Engineer: The target is leptin from Poeciliinae: MCVPLALLFVSLMAAPECSSLPTKTDSIRSNIHNIVNIAQITLVHIDKLNNKTPLQVEVSTPPMNGLTDISLYLGHLDDELQSPFTNRLSQIQADVSSLDSRVRSLALMLDCPIQDKPSVEPRDLLFPDSQHYVTLAKVQHYLENLPSNEEKLKVC

The starting minibinder is: DPIRSIRQNPEEISTHFKIFRQLPEEAFSESMRKSYKEFLEKLSKELENASPEERRRVYRVINQ

A model of the two together, with the target as the first chain:
């Protein structure tokens, strides 16, 4: 009984992996890891900016209770970063915008309630040119806590 | 406006003044200098008519 050699090669090279397709749970896990990675990369970019102008700025940020809270605050930070202050923040603007988009996408995958992204409005700031230092400190403070709150990315 | 801003948002004003004290002179843009000067000039005028209590509050916020 001779099995055709061509059938043997096809069987060895074509593993039937129907059950190896990504699940929703795998996609959620991958998105969470990407969000944490981008947050850590953003912190590295902020550290590089801070080395040029080391500032001690105290800020407070809201608690992370879940994706609804996190998406809301990232949306506010993204809105604050849309002001045309300086090109030096362009990398941080991109990083936070990416985080906002990814957290909102994850919230949608989990059917979490989320608010529409806040509209960009002109703001009457007393010190518009120095506001970016405050916003940068808020981003840093918030993202420093994100890796240790990874479990909050699994709930609303 | 400055005294009202300090009354309404003392933490914000204090934070900006902490930034101003920490920045090296070459990091001050011309527009930043202008905003800082305009705020202090208006504040100085408002303080002429302020009570001693309000003056102390303002100085505390700015120098914190």

Analyst: All structures and binding outcomes here are computed predictions, not measurements.

Engineer: What does p.His16Val/p.Phe17Trp/p.Lys18Asn do in the binder's second helix?

Analyst: It is predicted to diminish binding sharply. His16 originally hydrogen-bonds to the target's Ser130 and Gln131, which valine's side chain cannot do. The variant has no reliable placement, so blame is hard to assign.

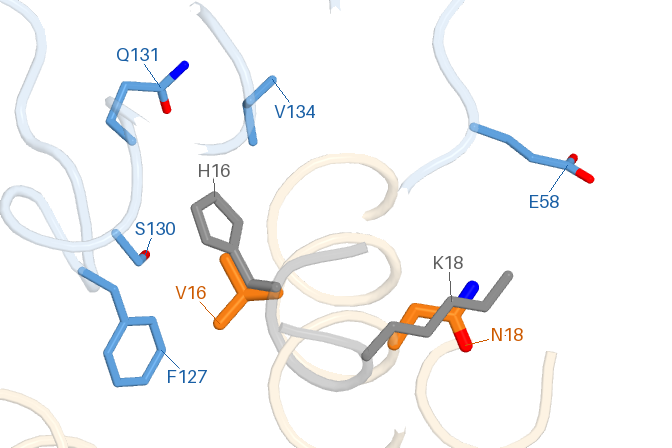
Mutations p.His16Val/p.Lys18Asn near target Glu58, Ser130 and Gln131, with old side chains gray, new ones orange and target residues blue. The close-ups each come from a single predicted structure, whose polar contacts are dashed; the discussion ignores those that don't recur across predictions.

Engineer: And p.Phe20Tyr, in the same helix?

Analyst: The modelled interface holds level. The ring loses steady contact with target Phe127 and Ser130, but binder Tyr36 picks up both, perhaps compensating. The starting design remains the reference, our best so far.

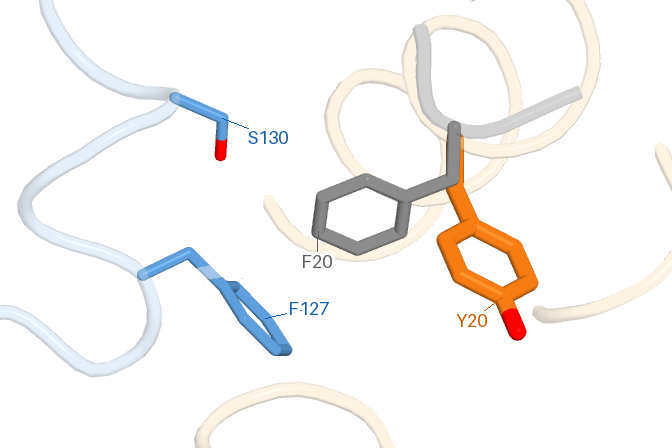
Mutation p.Phe20Tyr with target Phe127 and Ser130.

Engineer: What about p.Met32Glu, in the third helix?

Analyst: The modelled interface improves greatly. Methionine only rests against target Asp129; glutamate also lies along Phe127 and Pro128 and hydrogen-bonds to the backbone of Asp129 and Ser130. Those bonds probably outweigh repulsion from Asp129's like charge. This becomes the reference.

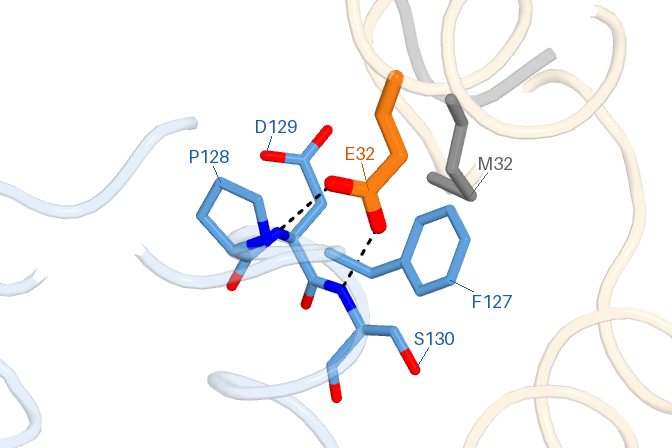
Mutation p.Met32Glu with target Phe127, Pro128, Asp129 and Ser130.

Engineer: How does p.Thr15Tyr/p.Phe20Lys/p.Tyr36Lys fare?

Analyst: Predicted binding diminishes steeply, and no dependable pose emerges. In the reference, Thr15 touches target Val57, while Phe20 and Tyr36 meet target Phe127. Replacing both rings with charged lysines plausibly spoils that hydrophobic patch.

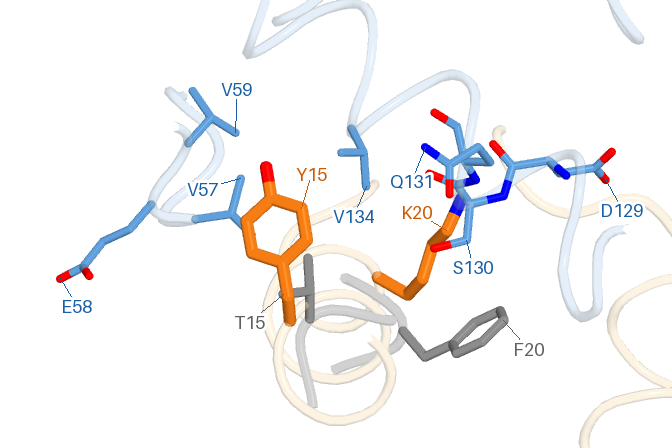
Mutations p.Phe20Lys/p.Thr15Tyr, overlaid on the earlier pose, near target Val57, Ser130 and Val134.

Engineer: Does p.His16Thr alone change anything?

Analyst: Yes, the modelled interface deteriorates. Threonine still touches target Phe127 and Ser130 but loses the Ser130 hydrogen bond and the Gln131 contact, probably for lack of reach. Binder Phe20 also disengages.

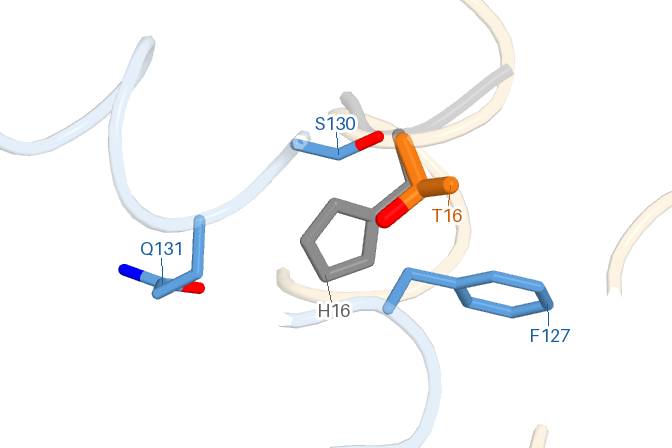
Mutation p.His16Thr with target Phe127, Ser130 and Gln131.

Engineer: What of p.Leu23Tyr/p.Ala27Glu/p.Phe28Leu, in the loop between the second and third helices?

Analyst: That is predicted to diminish binding greatly. Tyr23 keeps leucine's contacts, but Glu27's backbone bonds to target Lys52 instead of Tyr133, and Leu28 loses phenylalanine's hold on Ser130 and Tyr133. The loop's weaker grip on Tyr133 may be the cost.

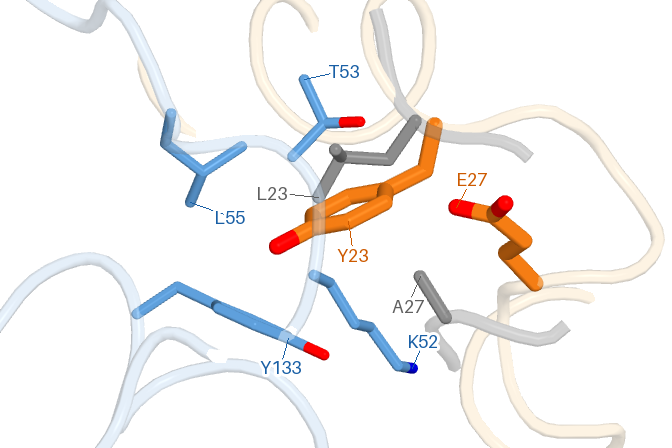
Mutations p.Leu23Tyr/p.Ala27Glu, the old binder overlaid on the new pose, near target Lys52, Leu55 and Tyr133.

Engineer: And p.Ala27Asp/p.Glu32Thr/p.Ser35Gln, spanning the loop and third helix?

Analyst: The modelled interface deteriorates badly. Asp27 gains a salt bridge to target Arg88 but leaves Tyr133. The shorter Thr32 bonds to target Asp129 yet loses glutamate's backbone bonds, and Gln35 only grazes the surface.

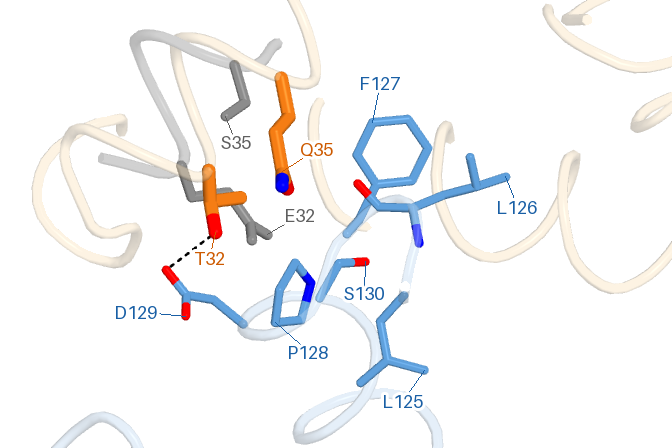
Mutations p.Glu32Thr/p.Ser35Gln along target Leu125 through Ser130.

Engineer: Suppose the first helix changes instead of the loop: p.Ser5Leu/p.Glu32Thr/p.Ser35Gln?

Analyst: Predicted binding again diminishes sharply. Leu5, like serine, only brushes target Leu126; Gln35 now meets Phe127; Thr32 again lacks the backbone bonds. Losing Glu32 is the likeliest shared cause, though Gln35 appears in both rounds too.

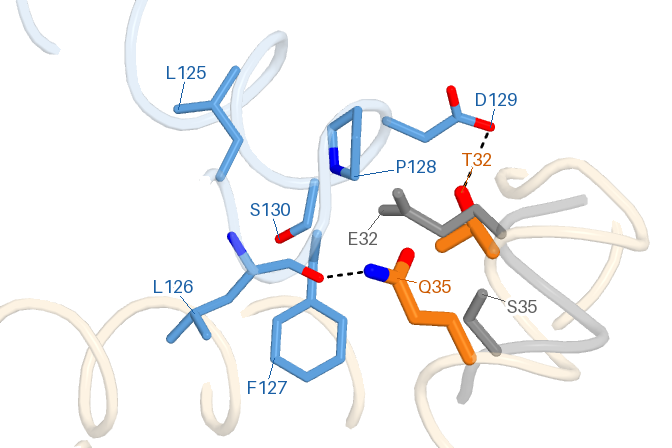
Mutations p.Glu32Thr/p.Ser35Gln beside target Phe127, Asp129 and Ser130.

Engineer: What happens with p.Ile19Val/p.Ala27Tyr/p.Ser35Lys?

Analyst: The combination is predicted to boost binding, and becomes the reference. Tyr27 keeps the backbone bond to target Tyr133 while its ring extends to Leu49 and Arg88. Lys35 bonds to target Leu126's backbone, and the smaller Val19 covers less but retains Ser130 and Tyr133. The ring's added packing is a plausible source, though this round cannot separate the mutations.

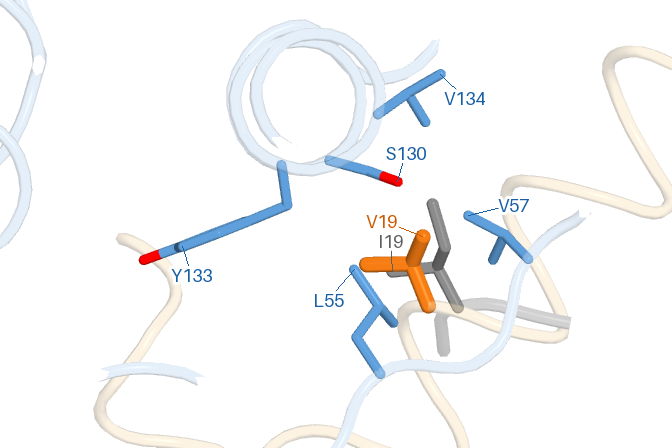
Mutation p.Ile19Val among target Leu55, Val57, Ser130, Tyr133 and Val134.

Engineer: How about p.Lys18Gln/p.Pro24Leu/p.Tyr27Leu?

Analyst: The modelled interface deteriorates. Gln18 still touches target Val57, and loop position 24 stays unengaged. Leu27 keeps the backbone bond but trades packing against target Leu49, Arg88 and Tyr133 for Thr53, suggesting that a broad ring fits better.

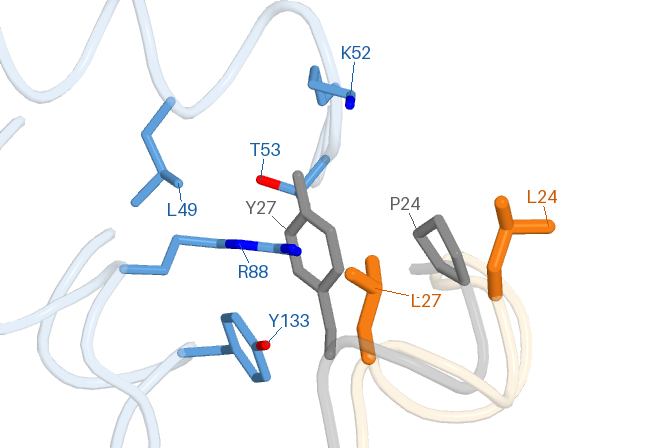
Mutations p.Tyr27Leu/p.Pro24Leu near target Leu49, Thr53, Arg88 and Tyr133.

Engineer: And p.Phe28Val/p.Lys35Trp/p.Phe39Met?

Analyst: These are predicted to diminish binding substantially. Trp35 preserves the bond to target Leu126. However, Val28 loses the packing against target Ser130 and Tyr133, and Met39, in the third helix, only skims Phe127, where phenylalanine covered both it and Leu126. The lost rings probably matter.

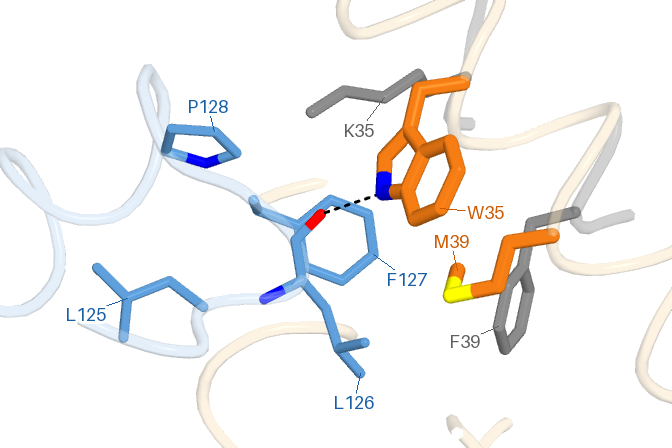
Mutations p.Lys35Trp/p.Phe39Met with target Leu126 and Phe127.

Engineer: Where does p.Gln22Tyr/p.Tyr27Phe/p.Lys35Ile lead?

Analyst: To diminished predicted binding. Tyr22, in the second helix, loses glutamine's contact with target Leu55 and its bond to Gln56's backbone. Phe27, lacking the hydroxyl, no longer reaches target Leu49, and Ile35 swaps the Leu126 bond for Phe127 packing. Several losses may add up.

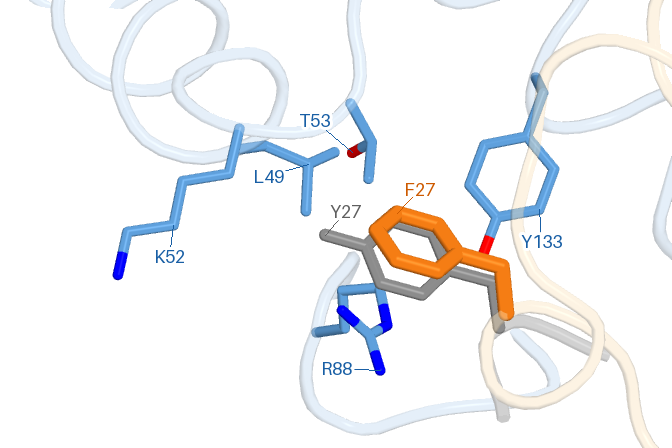
Mutation p.Tyr27Phe near target Leu49, Arg88 and Tyr133.

Engineer: What about p.His16Asn/p.Val19Ser/p.Tyr27Gln?

Analyst: A large deterioration of the modelled interface follows. Asn16 loses the hydrogen bond to target Ser130, and Ser19 hardly engages. Gln27 adds hydrogen bonds with target Arg88 and Tyr133 but gives up packing against Leu49 and Arg88. Polar contacts apparently cannot replace that coverage.

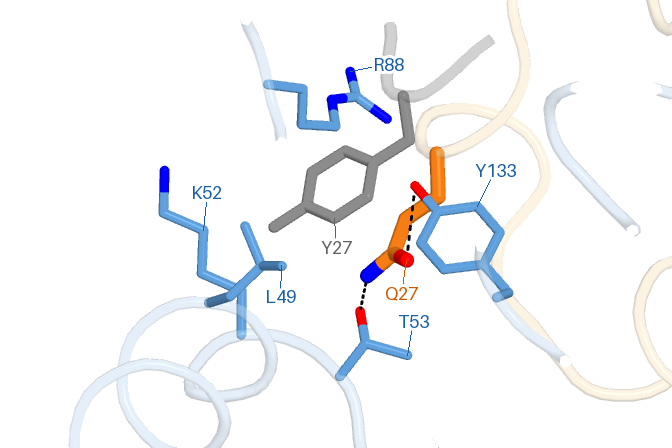
Mutation p.Tyr27Gln near target Leu49, Thr53, Arg88 and Tyr133.

Engineer: What does p.Lys35Ala do by itself?

Analyst: Predicted binding is essentially unchanged, and the reference keeps lysine. The bond to target Leu126 disappears, so it seems dispensable. That points to positions 19 or 27 for the earlier gain.

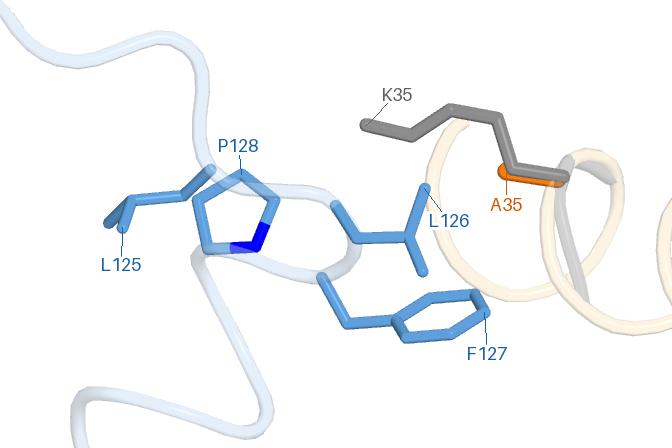
Mutation p.Lys35Ala beside target Leu126 and Phe127.

Engineer: And p.Val19Asn?

Analyst: The modelled interface deteriorates severely. Asparagine leaves target Ser130 and Tyr133 for Val134, the binder shifts, and its His16 loses the Ser130 bond. Since isoleucine and valine both sit well here, the site probably needs a nonpolar side chain.

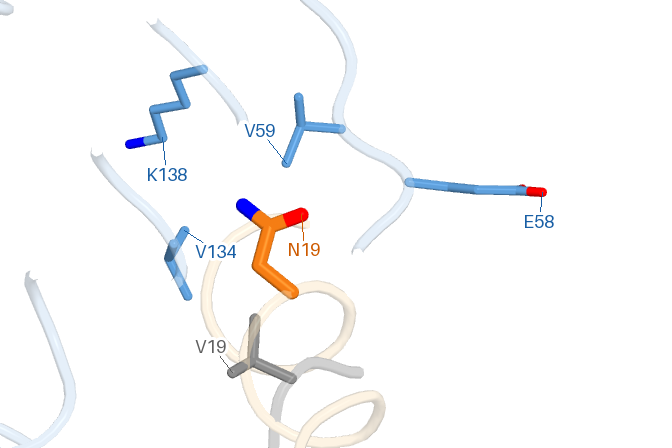
Mutation p.Val19Asn, the old binder overlaid on the new pose, near target Glu58, Val59, Val134 and Lys138.

Engineer: How does p.Tyr36Phe compare, in the third helix?

Analyst: The modelled interface stays about the same. Either ring rests against target Phe127, so the hydroxyl looks optional. The reference keeps tyrosine.

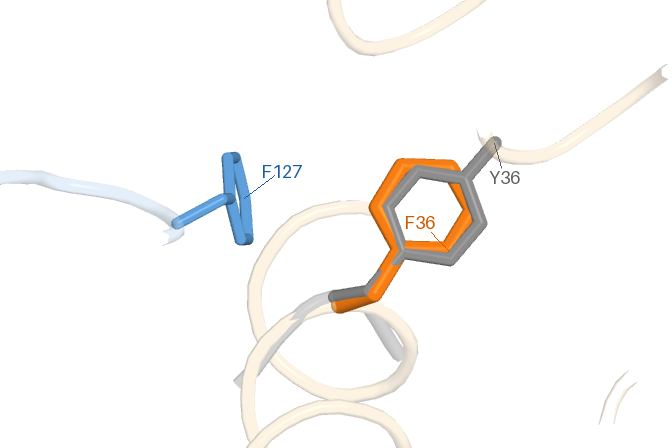
Mutation p.Tyr36Phe with target Phe127.

Engineer: What comes of p.Leu23Met/p.Phe28Ala/p.Lys35Tyr?

Analyst: It is predicted to diminish binding heavily. Met23 loosens leucine's hold on target Leu55 and Tyr133, Ala28 cannot reach Tyr133, and binder Tyr27 loses its backbone bond. Tyr35's new packing against target Leu126 and Phe127 apparently cannot offset a loosened loop.

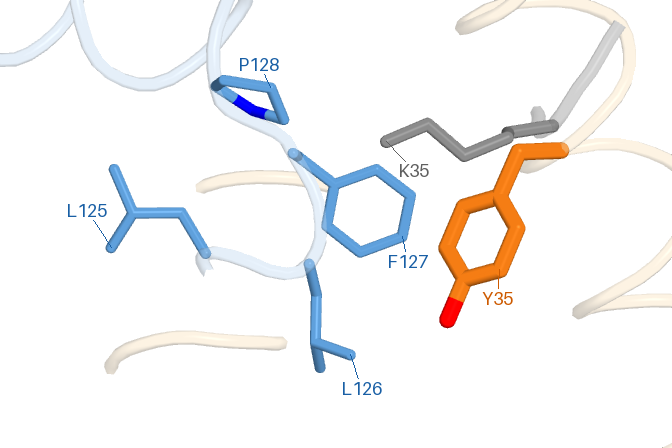
Mutation p.Lys35Tyr along target Leu125 through Pro128.

Engineer: And p.Pro24Val/p.Phe28Leu/p.Tyr36Ile?

Analyst: The modelled interface deteriorates. Val24 remains unengaged and Ile36 still meets target Phe127, but Leu28 keeps Tyr133 without Ser130, and binder Tyr27 loses target Leu49. The smaller residue at 28 may be responsible, or proline's removal may relax the loop.

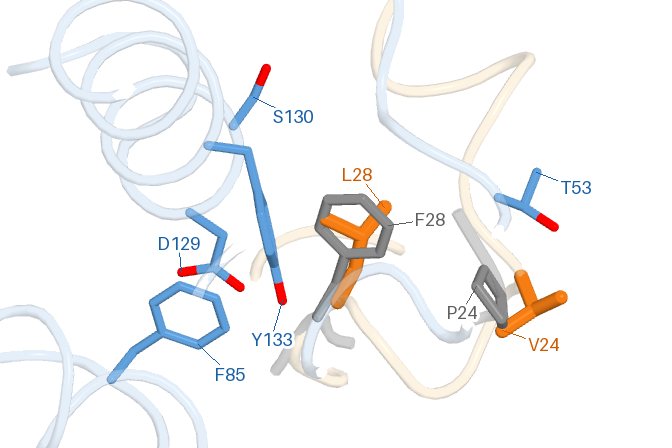
Mutations p.Phe28Leu/p.Pro24Val near target Thr53, Ser130 and Tyr133.

Engineer: Which design is best overall?

Analyst: The one carrying p.Ile19Val/p.Ala27Tyr/p.Met32Glu/p.Ser35Lys, predicted to bind far better than the start: DPIRSIRQNPEEISTHFKVFRQLPEEYFSESERKKYKEFLEKLSKELENASPEERRRVYRVINQ

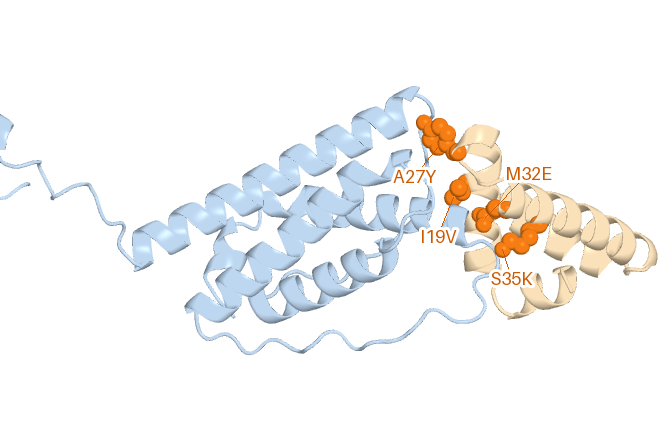
The final complex, target pale blue and binder pale orange, with side chains differing from the start as orange spheres.

Engineer: What does this target want from a binder?

Analyst: The predictions favor nonpolar cover around the target's Phe127 and Tyr133, secured by hydrogen bonds near Ser130. On the binder, that means rings at 20, 36 and 39 around Phe127, and Val19, Leu23, Tyr27 and Phe28 around Tyr133, with Tyr27 also reaching Leu49 and Arg88. Glu32 bonds to the target's backbone at Asp129 and Ser130, His16 to Ser130, and Gln22 to Gln56's backbone. Position 35 tolerates alanine, and 20 and 36 each accept phenylalanine or tyrosine.

The predictions disfavor a polar residue at 19 and shorter replacements for His16. From combined mutations only, they also argue against shortening Glu32, shrinking Tyr27 or Phe28, and putting lysines in place of the rings facing target Phe127.